Designing a minibinder against a VRR-NUC domain-containing protein

The site on this VRR-NUC domain-containing protein, from a marine sediment metagenome, posed a problem of mixed chemistry. Strands bearing hydrophobic side chains lay beside helices rich in glutamate. A binder had to cover greasy surface while accommodating charged and polar groups, which are costly to strip of water without a partner. All structures and binding effects here were computed, not measured.

Target sequence: MKESDLKKTVKDYLQIGMNQGKWYYDRLNSGYAFVGTPQHPRRIKLCREGTSDFMVIMGVPVIDQWDNEAPIHRGCLVRLIFLELKSEKGKQRQEQEWFQKDVEEQGAEYFIIHSIEELQEILG

Starting binder, 88 residues: MLILKTKKDAKIFIKLWKKYRKKGDAEAFLKEAIKAFKKLGNKRGARAFKNRLRRMKKFPQFKRFLERALKRSKGKDKPPAGLYPIAQ

Predicted structure:
């Protein structure tokens, strides 16, 4: 499957799950956006090089306060998941490896996805 | 859906996380979690950990994620959210 076909399939899957309230997702873009005119060029810096293709936010319900053995407060932890899409044989670039290291250091999750089946297993 | 339903569920999860995070032994962590949650009578918890073990064996990068998440959590007060069991 080509990377562009995989991106479309993954986007559609993530959108369906978001519509169902399972997670929040958005696409991420790196590089620059050019927003001026040829006479007055302007550019806006987007996400850093190596940023993944998508991010997904999921809630994990937990009991975060107890009175002896009784639960007294129900909280919600946040999973932050970055998804890099690659063709079947595609490999991570150095900038992507650095991005992965940086976000995992903060407790986020990062996965390279070659198929919708992998995504479904990872998101559960 | 809440998987760690009792204080004992939560304490055992934290104990196993602390035990296995130094070396990042994801397989041992999950195997012991399955045993512990079966003993506690938390069938959903045991199933959630069993599904993670299956995913880890099926997808090598999921294994690497679990190992890194465990190792990086050394010295932290709480497990990373990604290590918590989730409903299927």
């Amino acid at each position: 499957m080509k990377e562009s076909d995989l991106k479309k399939t993954v986007k559609d899957y993530l959108q369906i799950g978001m519509n169902q309230g399972k997670w929040y997702y958005d696409r991420l873009n790196s590089g620059y956006a050019f927003v001026g005119t040829p006479q007055h060029p302007r550019r806006i810096k987007l996400c850093r090089e190596g940023t993944s293709d998508f991010m997904v936010i999921m809630g994990v319900p937990v009991i975060d306060q107890w009175d002896n053995e009784a639960p007294i407060h129900r909280g919600c932890l946040v999973r932050l998941i970055f998804l890099e899409l690659k063709s079947e044989k595609g490999k991570q670039r150095q900038e992507q490896e650095w991005f992965q290291k940086d976000v995992e250091e903060q407790g986020a999750e990062y996965f390279i996805i070659h198929s919708i089946e992998e995504l479904q297993e990872i998101l559960g | 859906m809440l998987i760690l339903k009792t204080k004992k569920d939560a304490k055992i999860f934290i104990k196993l996380w602390k035990k296995y995070r130094k070396k990042g032994d994801a397989e041992a962590f999950l195997k012991e979690a399955i045993k512990a949650f079966k003993k506690l009578g938390n069938k959903r918890g045991a199933r959630a950990f069993k599904n993670r073990l299956r995913r880890m064996k099926k997808f090598p990068q999921f294994k690497r994620f679990l190992e890194r998440a465990l190792k990086r959590s050394k010295g932290k007060d709480k497990p990373p959210a990604g290590l918590y069991p989730i409903a299927q």

In the starting model, the binder's terminal loops lay against the target's strands, helix 1 reached target Trp66, helix 3 faced target Glu121, and helix 4 spanned target Phe111 and Glu104. Each variant was built on the best design so far, called the working design, and compared with it. Target residues are labelled as such below; all others belong to the binder.

1. The first variant was R55H/R72Y/A81W; the binder was now predicted to bind the target far less readily. Arg55 had formed a salt bridge with target Glu121, Arg72 had rested against target Glu104, and loop residue Ala81 against target Leu77 and Arg79. No reliable complex emerged. Losing positive charge beside glutamates, or crowding a small residue's place with tryptophan, could each have been responsible.

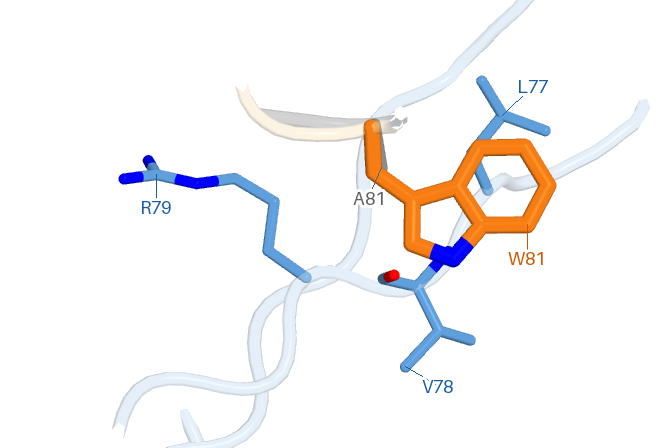
A81W laid onto the earlier design's pose near target Leu77, Val78 and Arg79, with the old side chain gray, the new one orange and target residues blue. Throughout, dashed lines are the polar contacts of just the one model drawn; the description keeps to bonds found in a majority of the models.

2. Next came L2I/Q61K; relative to the working design, predicted binding deteriorated. Ile2 kept the leucine's contacts with target Pro61, Val62 and Ile63 and added target Arg74. On helix 4, Lys61 preserved a hydrogen bond to the backbone of target Ile112 and gained one to target His114, but lost the glutamine's packing on target Phe111 and Ile112. That packing may have outweighed the additions.

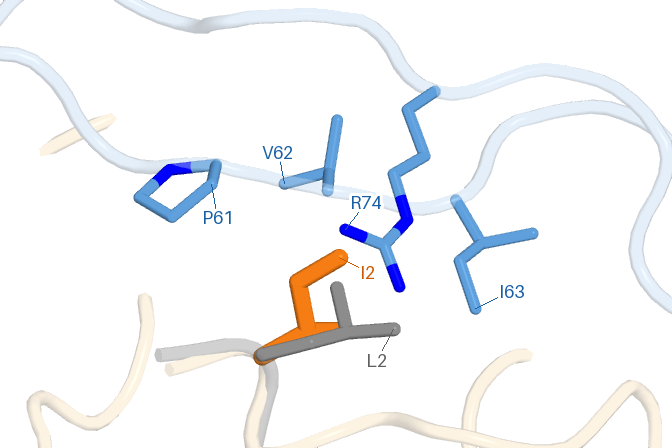
L2I beside target Pro61, Val62, Ile63 and Arg74.

3. With L2M/A10G/K58R in place, modelled binding was weaker than for the working design. Met2 also extended to target Arg74, while Gly10 gave up a marginal touch on target Trp66 and, being flexible, may have loosened helix 1. Arg58 formed a salt bridge with target Glu121, but Arg54 lost its own, so one ion pair merely replaced another.

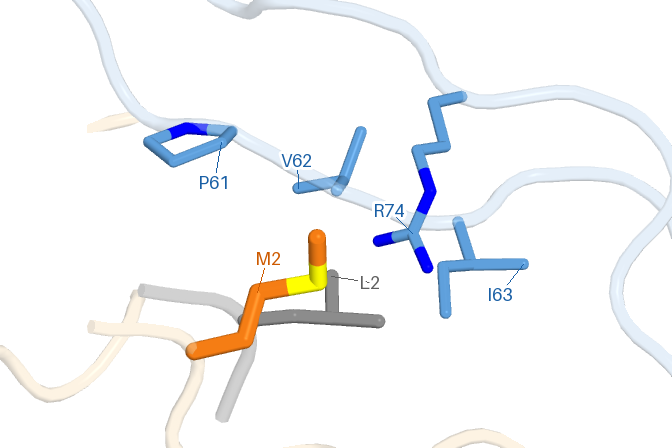
L2M beside target Pro61, Val62, Ile63 and Arg74.

4. The variant K58R/Y84F was expected to bind far less readily. Again Arg58 paired with target Glu121 while Arg54 let go, suggesting competition for one carboxylate. In the C-terminal loop, Phe84 retained the tyrosine's packing on target Val62 and Leu77 and added target Val60. The contacts did not explain so large a drop.

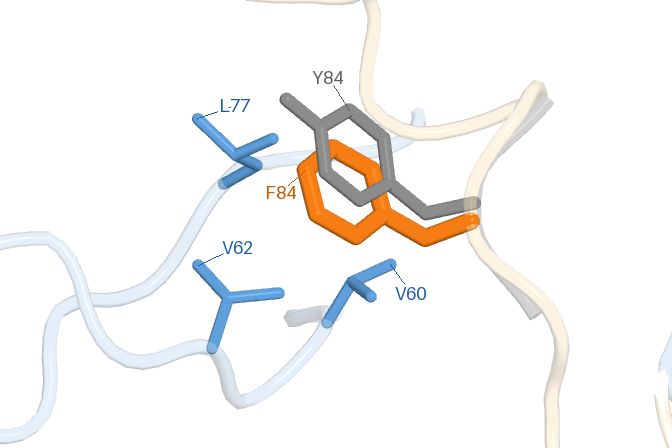
Y84F against target Val60, Val62 and Leu77.

5. For K7L/A81E, predicted binding deteriorated sharply. Lys7 on helix 1 had lain against target Trp66 and Glu69 and hydrogen-bonded to the backbone of target Asn68, a bond leucine's side chain cannot make. Glu81 put a charge where alanine had met target Leu77, though target Arg79 was also near. The complex could not be modelled with confidence, leaving both explanations open.

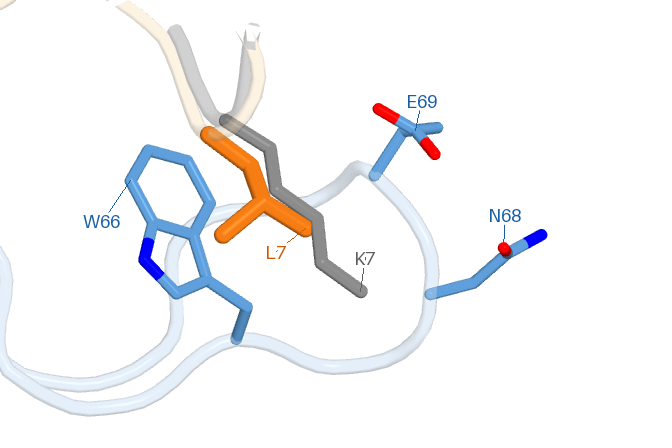
K7L laid onto the earlier design's pose near target Trp66, Asn68 and Glu69.

6. With R52Q/R68K/R72K in place, computed binding was about the same, and the working design stayed. Gln52 removed a positive charge near target Arg79. On helix 4, Lys68 kept the salt bridge to target Glu104, while Lys72 bonded to the backbone of target Glu104 and Glu105 and paired with the latter's carboxylate. Arg64 gained a bridge and Arg55 lost one. Lysine seemed an adequate substitute on this acidic face.

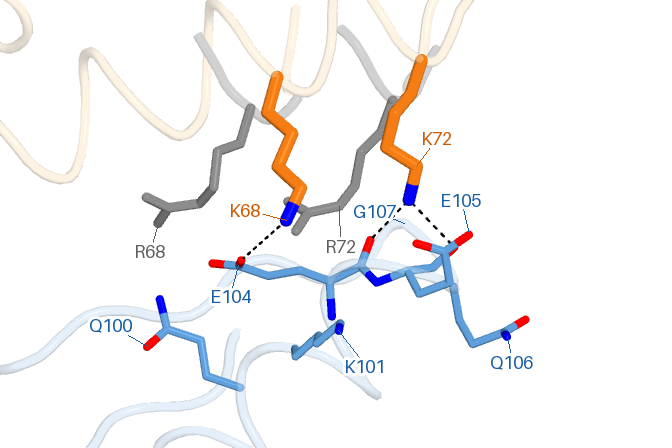
R72K and R68K beside the target stretch containing Gln100, Glu104 and Glu105.

7. Carrying L2K/R52M, the binder was predicted to bind far less readily. Lys2 lost the leucine's contact with target Val62 and brought its charge close to target Arg74, plausibly a poor fit on both counts. Met52 left target Arg79 without finding another partner, and Arg55 lost its salt bridge to target Glu121.

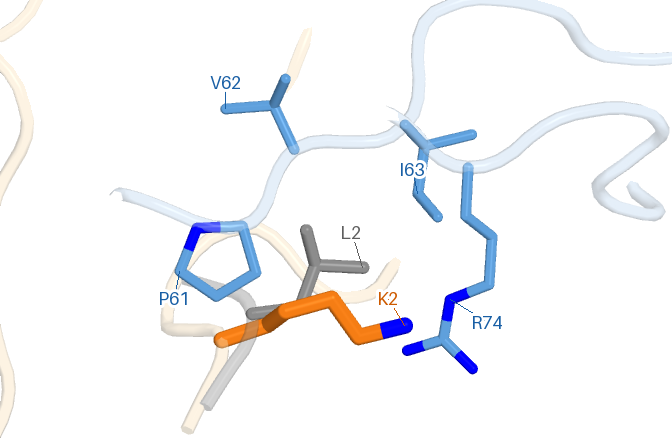
L2K near target Pro61, Val62, Ile63 and Arg74.

8. Next came Q61R/G82L; modelled binding deteriorated greatly. Arg61 formed salt bridges with target Glu88 and Glu118 but abandoned the glutamine's packing on target Phe111 and backbone bond to target Ile112. In the loop, Leu82 pressed on target Arg79 and Glu109, which glycine had only grazed. Exposed ion pairs may have been poor compensation, or leucine may have suited its charged neighbours badly.

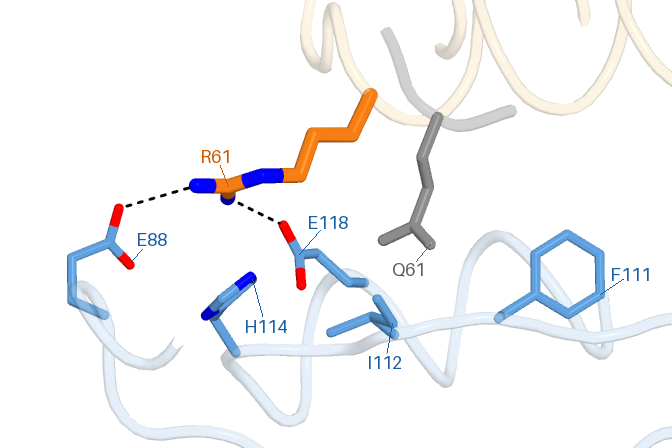
Q61R among target Glu88, Phe111, Ile112, His114 and Glu118.

9. With F62Y/G82S in place, predicted binding was stronger, and this became the working design. Tyr62 on helix 4 packed on target Phe111 as phenylalanine had. Ser82 settled against target Glu109, where a small polar side chain plausibly fitted better than leucine and could restrain the loop more than glycine. The gain came despite Arg55 losing its salt bridge, and could not be assigned to either edit alone.

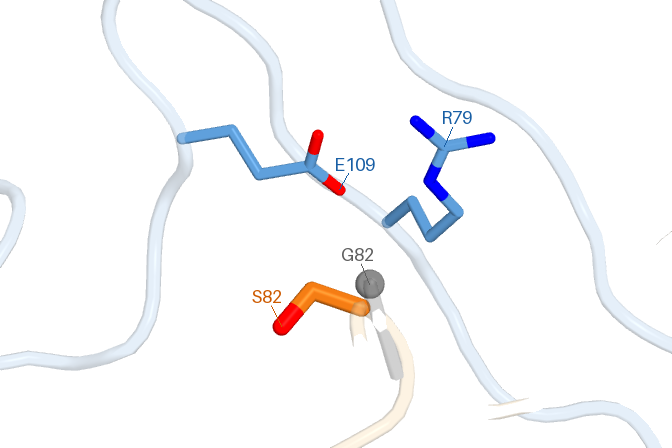
G82S beside target Arg79 and Glu109.

10. The variant K5S/K35R/R52E was expected to bind less readily. Ser5, like the lysine, only brushed target Ile63 and Trp66, and neither Arg35 nor Glu52 held a target contact. Reversing the charge at position 52 thus produced no bridge to target Arg79. Elsewhere, Arg72 shifted its packing from target Glu104 and Glu105 to target Gly107, so the cost may have been indirect.

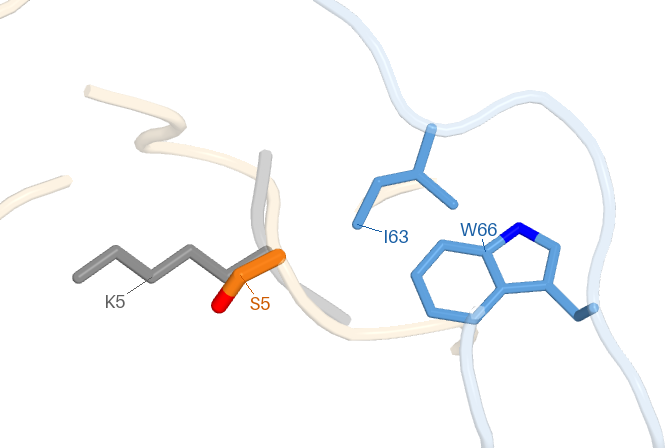
K5S near target Ile63 and Trp66.

11. For K7S/I86V, predicted binding persisted essentially unchanged, and the edits were not kept. Ser7 still touched target Trp66 and Glu69, replacing the lysine's backbone bond to target Asn68 with a hydrogen bond to target Glu69. Val86 covered target Val60 as isoleucine had. Both smaller residues apparently preserved enough of the original chemistry.

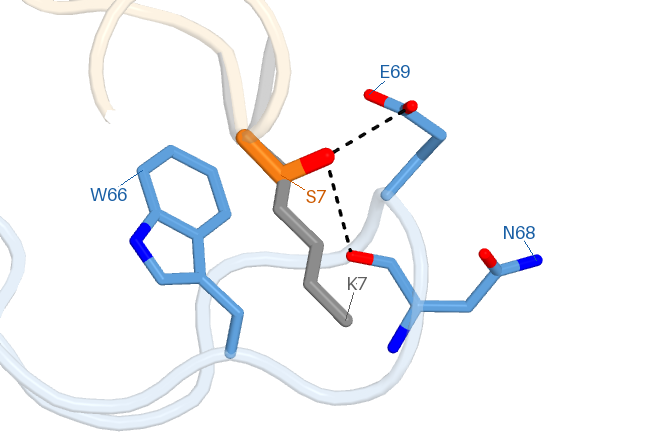
K7S beside target Trp66, Asn68 and Glu69.

12. With A10Q/L16I/A87P in place, modelled binding was stronger, and all three edits were carried forward. Ala10 had scarcely reached target Trp66. Gln10 packed against it and hydrogen-bonded both to it and to the backbone of target Ile63, as an amide able to donate and accept can do. Ile16 made no lasting contact and Pro87 only skimmed target Gly124, making glutamine the likeliest contributor, though it was not tested alone.

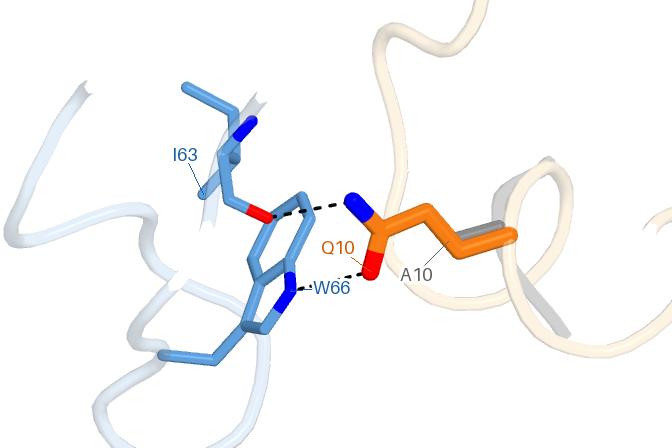
A10Q beside target Ile63 and Trp66.

13. Carrying F65Y/R72V/Q88F, the binder was predicted to bind far less readily. Tyr65 on helix 4 kept the phenylalanine's contacts with target Glu109 and Phe111, and the terminal Phe88 gained packing on target Met58, Leu123 and Gly124. Val72, however, lost the arginine's hold on target Glu104 and Glu105, salt bridge included. Short, uncharged and unfavourable in helices, valine was the most evident suspect.

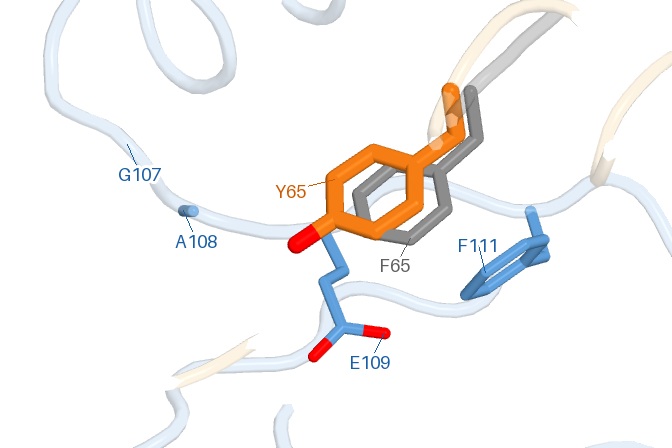
F65Y near target Gly107, Ala108, Glu109 and Phe111.

14. Next came L30T/F65S; predicted binding improved, giving a new working design. Position 30 on helix 2 had no stable target contact before or after. Ser65 still touched target Phe111 but no longer met target Glu109. Removing a bulky ring from beside a carboxylate may have helped, although the contacts alone did not explain the gain, and Thr30 might have acted through the fold.

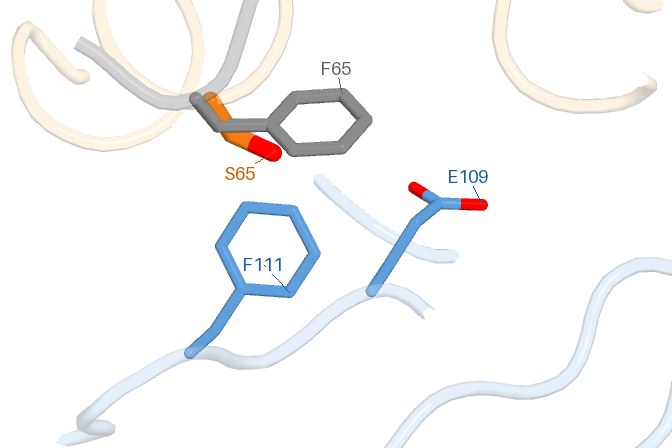
F65S beside target Glu109 and Phe111.

15. With Q10E/R54K/Y84D in place, computed binding was far weaker, and no dependable binding arrangement was found. Glu10 lacked the donor amide of glutamine, which had bonded to the backbone of target Ile63. Lys54 replaced an arginine paired with target Glu121. Asp84 put a charge where tyrosine had covered target Val60, Val62 and Leu77, probably a severe mismatch, though its share was unknown.

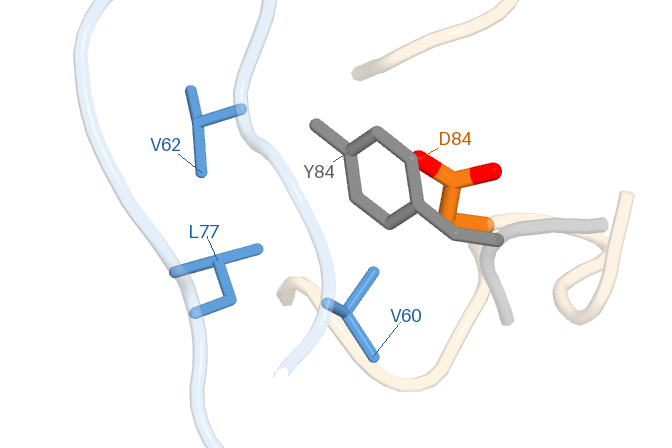
Y84D with target Val60, Val62 and Leu77.

16. The variant Q10Y/Y62F/S65E was expected to bind less readily. Tyr10 packed on target Asp64 and Trp66 but lost the glutamine's hydrogen bonds, while Phe62 stayed on target Phe111. Glu65 widened its packing and bonded to the backbone of target Tyr110, yet brought negative charge close to target Glu104. Repulsion and the lost bonds may have outweighed the added surface.

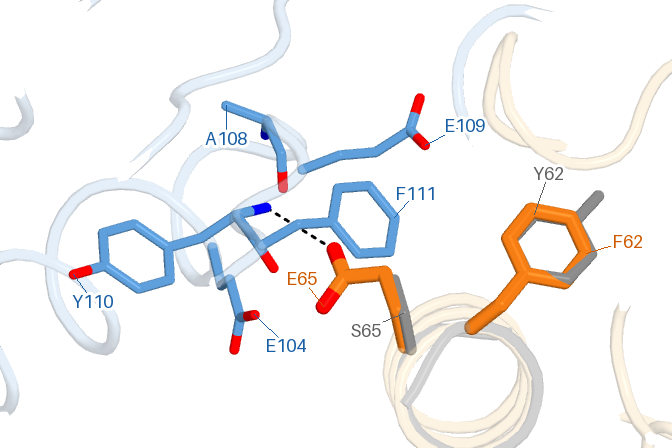
S65E and Y62F near target Glu104, Glu109, Tyr110 and Phe111.

17. For Q10A/T30L, which restored two starting residues, predicted binding deteriorated. Ala10 surrendered the hydrogen bonds to target Ile63 and Trp66, and Leu30 remained out of contact. Lys58 also lost its salt bridge to target Glu121. This supported a role for Gln10 without separating it from Thr30.

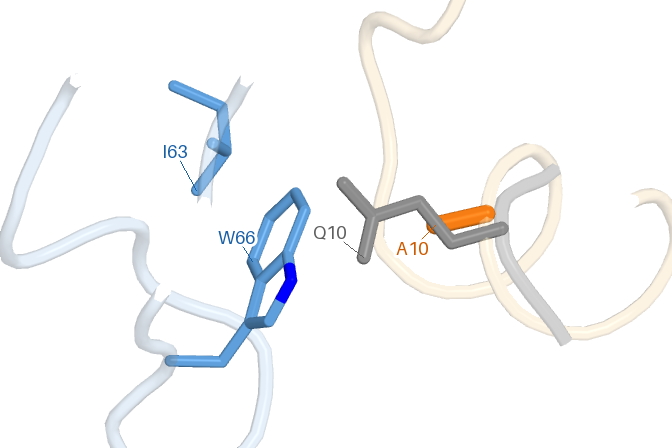
Q10A near target Ile63 and Trp66.

18. With L4K/R68Q in place, modelled binding was far weaker. Loop position 4 exchanged a glancing contact with target Ile63 for one with target Trp66, while nearby Leu2 and Lys7 lost parts of their grip. Gln68 forfeited the salt bridge to target Glu104. Since lysine had preserved that bridge in variant 6, charge probably mattered here, though the disturbed N-terminus was another possible cause.

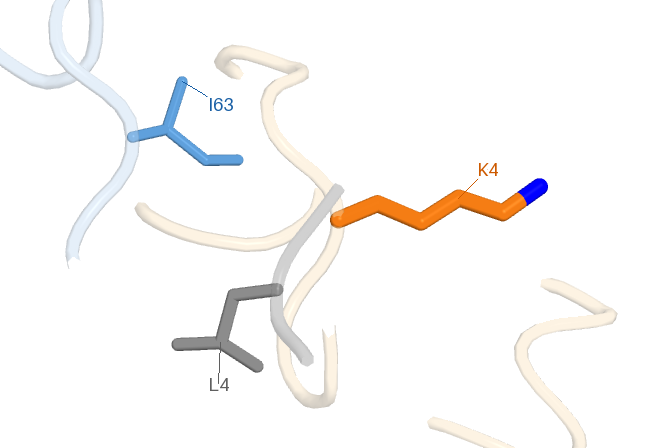
L4K near target Ile63.

19. Carrying L4Y/R54L/Y84R, the binder was predicted to bind far less readily. Tyr4 gained packing on target Trp66, but Lys7 lost its contacts with target Asn68 and Glu69. Leu54 could not maintain the salt bridge to target Glu121. Arg84 still lay on target Val62 and Leu77 but left target Val60, and its charge probably suited that hydrophobic patch poorly.

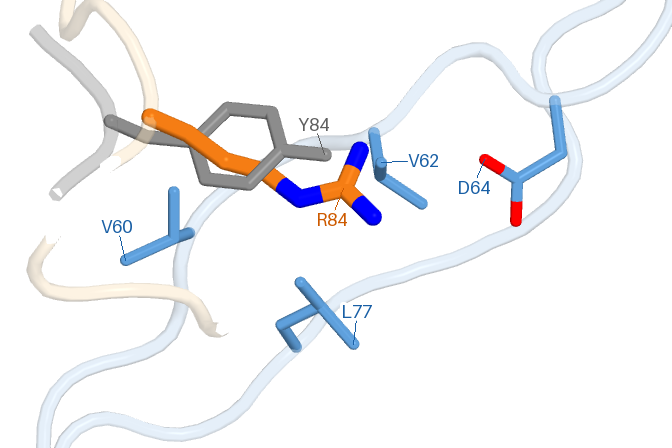
Y84R near target Val60, Val62, Asp64 and Leu77.

The best design overall was variant 14, which combined A10Q/L16I/L30T/F62Y/F65S/G82S/A87P. Its interface was modelled with confidence, and it was predicted to bind far better than the start.

Final sequence: MLILKTKKDQKIFIKIWKKYRKKGDAEAFTKEAIKAFKKLGNKRGARAFKNRLRRMKKFPQYKRSLERALKRSKGKDKPPASLYPIPQ

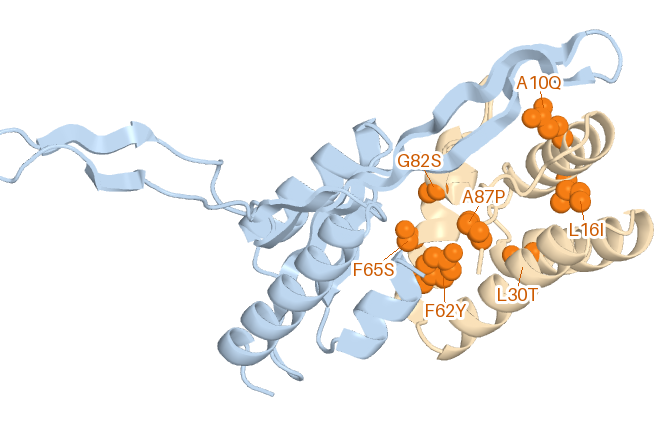
The final complex, with the target pale blue, the binder pale orange and side chains that differ from the start as orange spheres.

Because edits always came in groups, the preferences at individual positions remained inferences. On the target's hydrophobic strands, the predictions favored Leu2 against target Pro61, Val62 and Ile63, Tyr84 over target Val60, Val62 and Leu77, and an aromatic residue at position 62 against target Phe111. They favored glutamine at positions 10 and 61, where it combined packing with hydrogen bonds to the backbone of target Ile63 and Ile112. Position 7 appeared to need a hydrogen-bonding side chain near target Asn68 and Glu69.

On the acidic helices, the predictions favored positive charge: Arg54, Arg55 and Lys58 around target Glu121, and arginine or lysine at positions 68 and 72 facing target Glu104 and Glu105. Small residues did best at Ser65, Ala81 and Ser82.

The models argued against charge at positions 2, 61 and 84, bulk at 81 and 82, arginine at 58, glutamate at 65, and removing the positive partners of the target's glutamates. Extra contacts often accompanied weaker predicted binding, so the better guide was whether each side chain matched the chemistry it faced while leaving its neighbours' interactions intact.